Antibody Fv design against a DUF3757 domain-containing protein from Rouxiella aceris

This site mixes hydrophobic and aromatic side chains with lysines and acids, spread over strands and loops. A binder has to cover the greasy parts without stranding the polar groups beside them. All structures and effects described here are computed predictions, assessed at the interface, and none is measured.

Target: MNKTTSFILLTVLLSPAVWAASCPSVTSVQKGCDEGDCKKISFEDENGKWAGSQSGLISRDINHFLQATRVKMYGGEGINCTYKTQGDGRVNISFLGKEDKLYSFKLSDKWLDQQDDIAICTATSHTHCSFEPKIAE

Starting Fv: VH: QVKLVESGGGVVQPGRSLRLSCEASGFTFSDSHMHWVRQAPGKGLEWVAVIYKDGNTIYYADSVKGRFTISRDNSKNTVFMQMDSLRAEDTAVYYCHRDTPTVLKLISYWGQGTLVTVSS VL: DIQMTQSPSTLSASVGDRVTITCRASQFIFDKVAWYQQKPGKAPKLLIYKADNLESGVPSRFSGSGSETHFTLTISSLQPDDVATYYCQEYFSNRLTFGQGTKVEIK

Binder residues carry H: or L: for the heavy or light chain, and target residues have no prefix. Numbering is sequential along each chain. At the start, both chains surround Y74, while CDR-H3 also reaches L96, D100 and L102. Each candidate is made from the baseline, the best design so far, and compared with it.

Candidate 1. L:D52Y replaces a CDR-L2 aspartate that only grazes K40. The mutation is predicted to weaken binding greatly. The variant cannot be placed reliably on the target, so no contacts explain the loss.

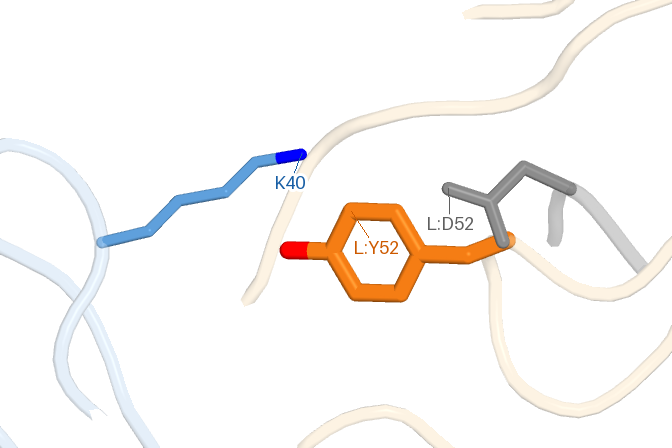
L:D52Y near K40, with the old side chain gray, the new one orange and the target blue. These views use one predicted model apiece and draw its polar contacts as dashes; only those that persist from model to model count as bonds in the text.

Candidate 2. H:T102V, L:F30L and L:L96I come together. The CDR-H3 threonine hydrogen-bonds to D100, the CDR-L1 phenylalanine has no stable partner, and the CDR-L3 leucine rests against Y74. The prediction: a far worse binder, with an uncertain binding mode. Valine lacks the hydroxyl that served D100, a plausible cost, but no mutation can be singled out.

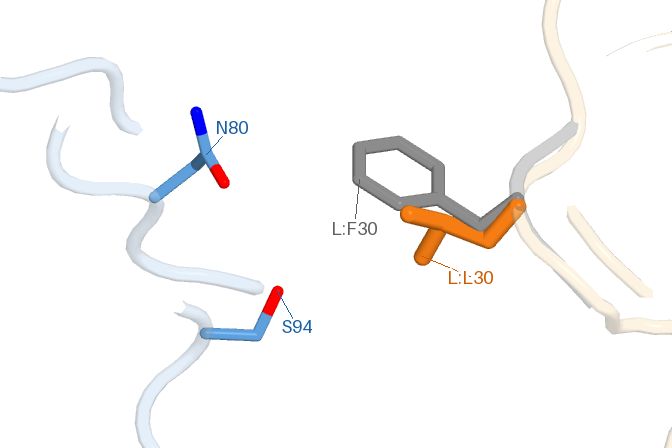
L:F30L near N80 and S94, with the variant laid onto the earlier design's pose.

Candidate 3. L:L96F changes the leucine against Y74 on its own. By the model's reckoning, this variant is a stronger binder than the baseline, and it takes over. Phenylalanine keeps the Y74 contact, while L:F92 loses V71. A ring may suit the tyrosine in this setting, though the contacts show no clear gain.

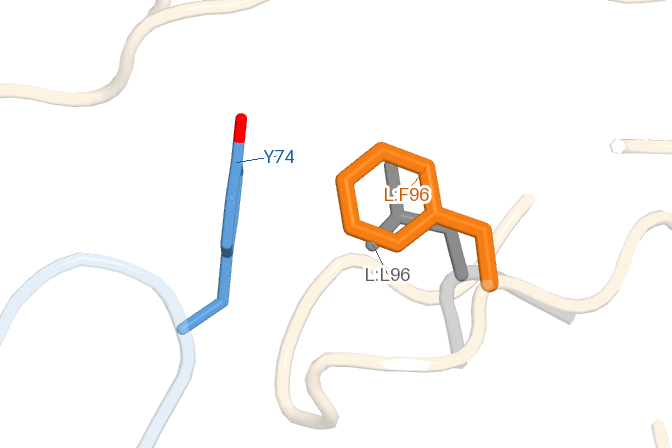
L:L96F beside Y74.

Candidate 4. L:N94Q lengthens a CDR-L3 asparagine that lies against Y74. The substitution reduces predicted affinity for the target. Glutamine only brushes K72, M73 and Y74, suggesting that the longer amide sits less snugly here.

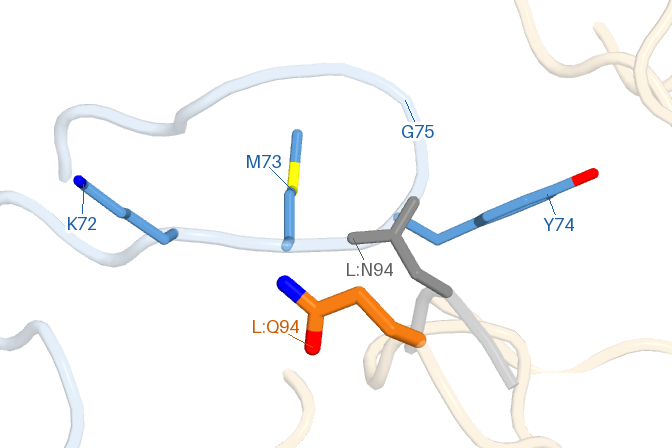
L:N94Q with K72, M73, Y74 and G75.

Candidate 5. H:P101L replaces a CDR-H3 proline touching Y74 and L102. It leaves the Fv a much weaker binder in the prediction. Leucine keeps both contacts and H:D99 gains packing with Y74, but H:V103 loses its backbone hydrogen bond to D100. This version of the loop may rely on proline for its shape.

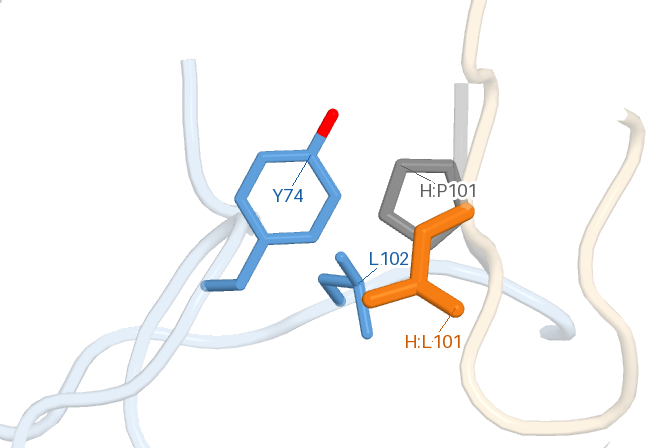
H:P101L with Y74 and L102.

Candidate 6. H:H35Y alters a CDR-H1 histidine that touches and hydrogen-bonds to Y74. The modelled complex is likely far looser than the baseline's. No dependable pose emerges; the longer ring may crowd Y74 and be unable to reproduce the bond.

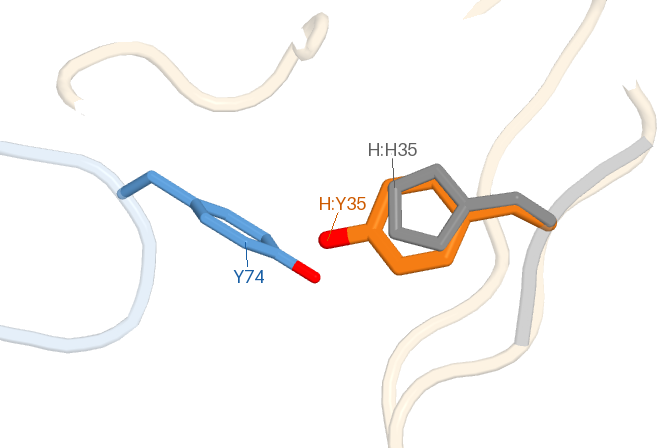
H:H35Y near Y74, with the variant laid onto the earlier design's pose.

Candidate 7. L:N94F puts a ring in place of the asparagine against Y74. It sharply weakens predicted binding, and the model finds no settled arrangement. Taken with the glutamine result, this hints that extra bulk fits poorly here.

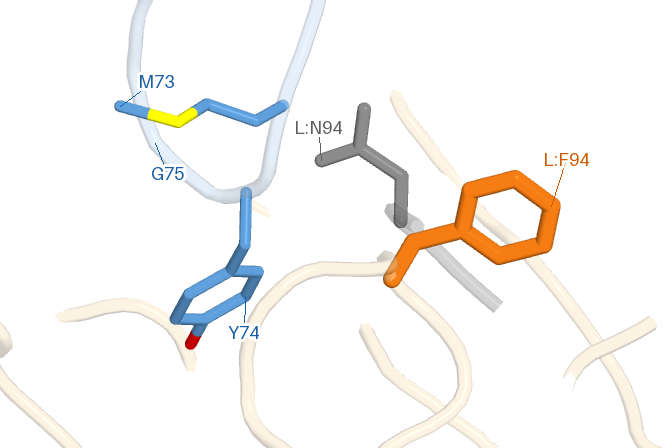
L:N94F with M73, Y74 and G75.

Candidate 8. H:K53P replaces a CDR-H2 lysine touching E137, and H:L104M replaces a CDR-H3 leucine that contacts D100 and bonds to it through the backbone. The prediction: a better binder, and the new baseline. Proline has no lasting target contact, while methionine keeps both D100 interactions and reaches K49. H:T102 now touches K101, and H:V103 trades its D100 bond and L102 contact for a backbone bond with K101. The reseated loop may account for the gain, but neither mutation is isolated.

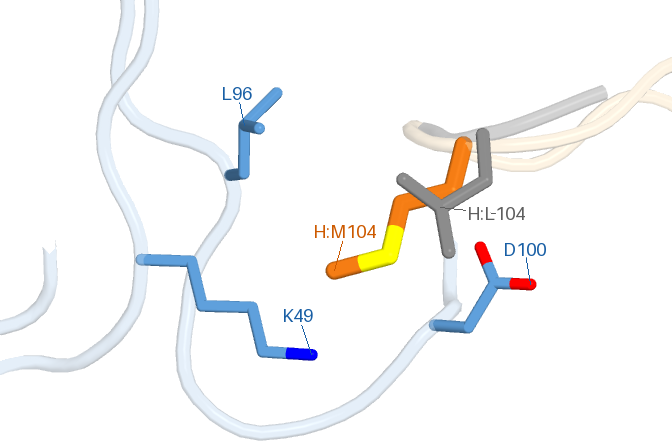
H:L104M with K49, L96 and D100.

Candidate 9. L:D52L removes an aspartate that now forms a salt bridge with K40. By the model's reckoning, the variant binds more weakly than the baseline. Leucine lies against K40 and S53, and two CDR-H3 interactions with K101 disappear. It probably gives up a polar interaction without supplying another.

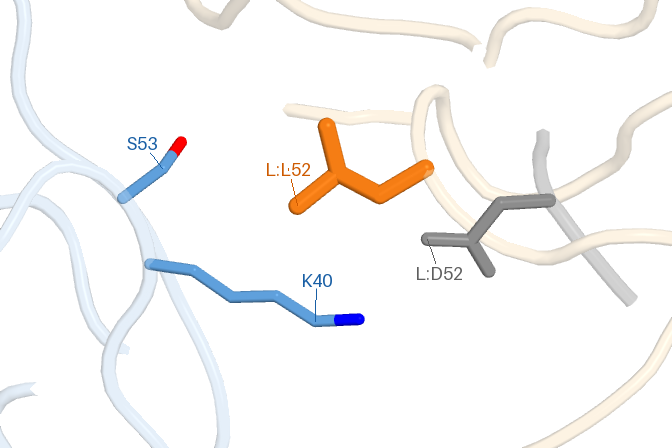
L:D52L with K40 and S53.

Candidate 10. H:P101L is tried on the current baseline, where proline still touches Y74 and L102. The substitution enhances predicted affinity and is kept. Leucine meets the same two residues, so its contacts do not explain the reversal from candidate 5. The intervening mutations moved the backbone bond of H:V103 from D100 to K101, perhaps letting the loop accept leucine.

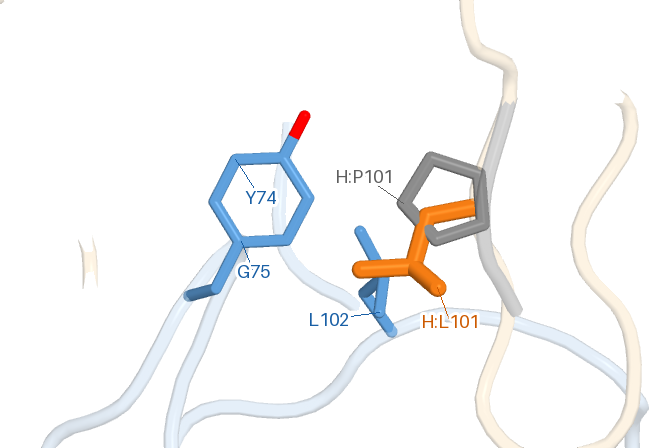
H:P101L with Y74, G75 and L102.

Candidate 11. H:L101E puts a charge in place of that leucine between Y74 and L102. It leaves the Fv a far weaker predicted binder. Glutamate retains only L102, and the loop gives up contacts with K101 and Y103 as H:V103 bonds to D100 again. A carboxylate is probably costly between these largely nonpolar side chains.

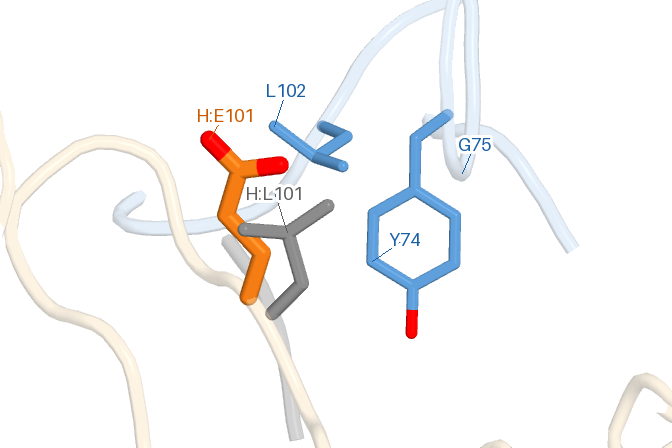
H:L101E with Y74, G75 and L102.

Candidate 12. H:D99N neutralizes a CDR-H3 aspartate that touches and hydrogen-bonds to Y74. The computed complex is likely much looser than the baseline's. Asparagine still bonds to Y74, but the Fv shifts and H:T102 and H:V103 lose K101. The charge may help position the loop, which a retained hydrogen bond alone would not ensure.

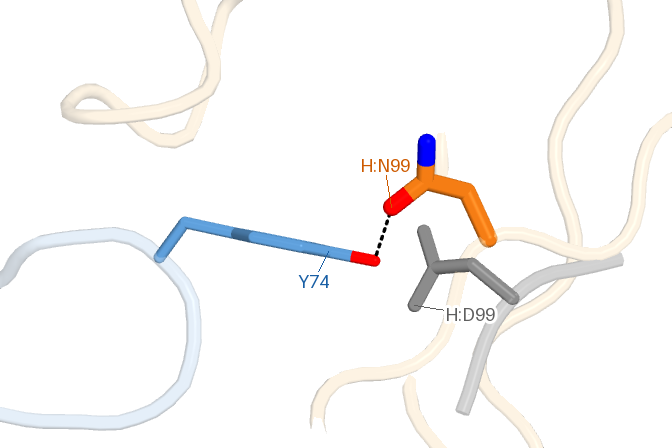
H:D99N at Y74, with the old binder laid onto the new pose.

Candidate 13. L:F92L changes a CDR-L3 phenylalanine that covers V71 and M73 and shares a backbone hydrogen bond with Y74. It is predicted to weaken binding severely. Leucine keeps M73 and the bond but misses V71, while CDR-H3 loses interactions with L96, K101 and Y103. The broad ring may span this hydrophobic patch and steady the whole Fv.

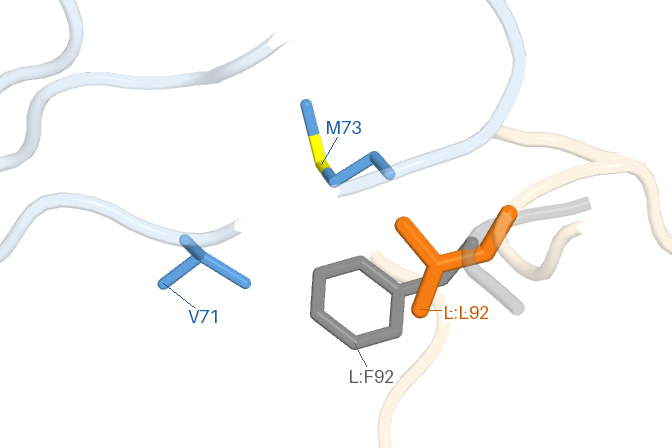
L:F92L with V71 and M73.

Candidate 14. H:V103T alters a valine that touches L96, D100, K101 and Y103 and bonds to K101 backbone to backbone. The prediction: a better binder, which becomes the baseline. Threonine keeps that bond and the L96 and Y103 packing, and adds hydrogen bonds to the backbone of L96 and K101, though H:M104 loses its D100 bond. The likely benefit is a hydroxyl that satisfies the target's main chain within a valine-like shape.

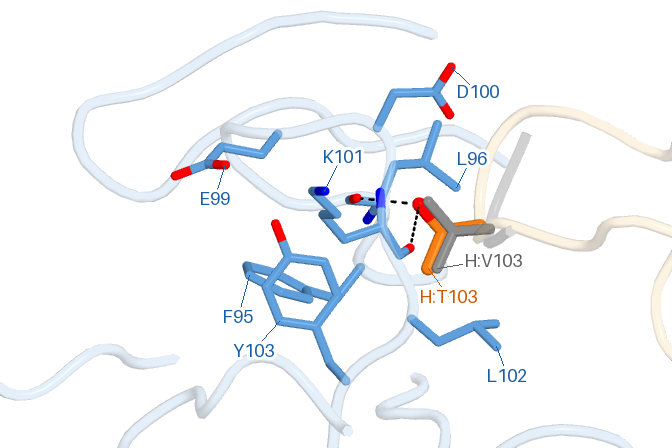
H:V103T with L96, D100, K101 and Y103.

Candidate 15. L:F96L returns the phenylalanine against Y74 to leucine. By the model's reckoning, the variant is about as good a binder as the baseline, which retains phenylalanine. Leucine still meets Y74 and L:Y91 joins it, while L:E68 loses a hydrogen bond to S55. The ring's earlier advantage seems to depend on its surroundings.

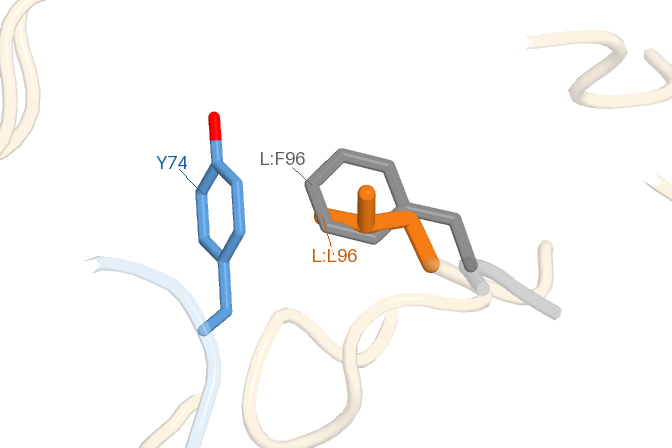
L:F96L beside Y74.

Candidate 16. L:F30M, L:D52Y and L:N94Q are combined. The phenylalanine now touches N80, the aspartate pairs with K40, and the asparagine lies against Y74. Together they enhance predicted affinity, and all are kept. Methionine reaches N80 and S94, and L:D31 gains a hydrogen bond to S94. Tyrosine lies along K40, A51, G52 and S53, bonding to the backbone of A51 and G52. Glutamine only skims M73 and Y74, and the heavy chain loses contacts with G75 and L102. Tyrosine's new bonds may offset the lost salt bridge, but credit cannot be divided, and both it and glutamine fared poorly alone on earlier baselines.

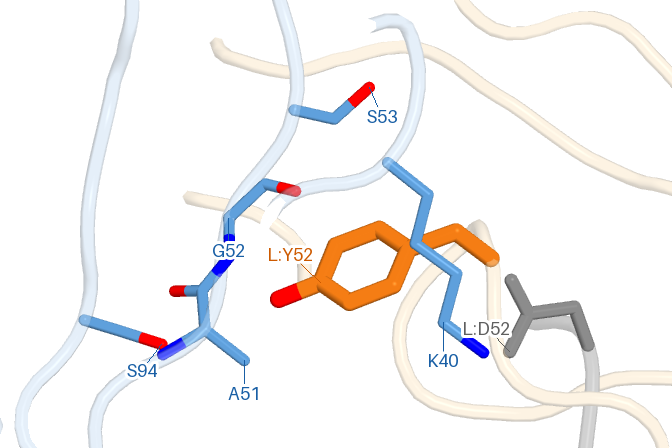
L:D52Y with K40, A51, G52, S53 and S94.

Candidate 16 is the best design overall, with a confidently modelled interface and far better predicted binding than the start. It carries H:K53P, H:P101L, H:V103T, H:L104M, L:F30M, L:D52Y, L:N94Q and L:L96F.

Final Fv: VH: QVKLVESGGGVVQPGRSLRLSCEASGFTFSDSHMHWVRQAPGKGLEWVAVIYPDGNTIYYADSVKGRFTISRDNSKNTVFMQMDSLRAEDTAVYYCHRDTLTTMKLISYWGQGTLVTVSS VL: DIQMTQSPSTLSASVGDRVTITCRASQFIMDKVAWYQQKPGKAPKLLIYKAYNLESGVPSRFSGSGSETHFTLTISSLQPDDVATYYCQEYFSQRFTFGQGTKVEIK

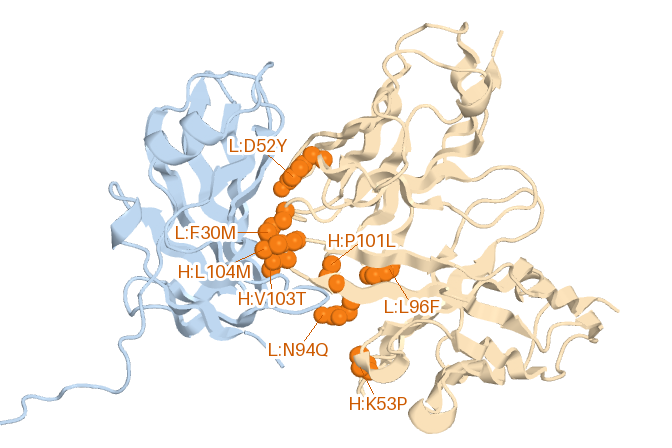
The final complex, with the target pale blue, the binder pale orange and side chains that differ from the start as orange spheres.

The predictions favor enclosing Y74 with hydrogen-bond partners at H:H35 and H:D99 and nonpolar side chains at H:101 and L:96. They favor an aromatic ring at L:92 over V71 and M73, and threonine at H:103 to bond with the backbone of L96 and K101. In the best design, H:T102 bonds to D100 and H:M104 spans K49 to D100, though neither is tested alone.

Near K40, the predictions favor a residue capable of polar interactions at L:52: aspartate for the lysine or, in the final combination, tyrosine for the nearby backbone. The light-chain framework also contributes untested contacts, including a salt bridge from L:E68 to R90, while L:R18 sits close to the like-charged K39.

The changes to avoid are tyrosine at H:35, a bulky ring at L:94, an acid at H:101, neutralizing H:D99 and shrinking L:F92. Because H:P101L reverses its predicted effect between baselines, a mutation rejected once deserves another look after its neighbors change.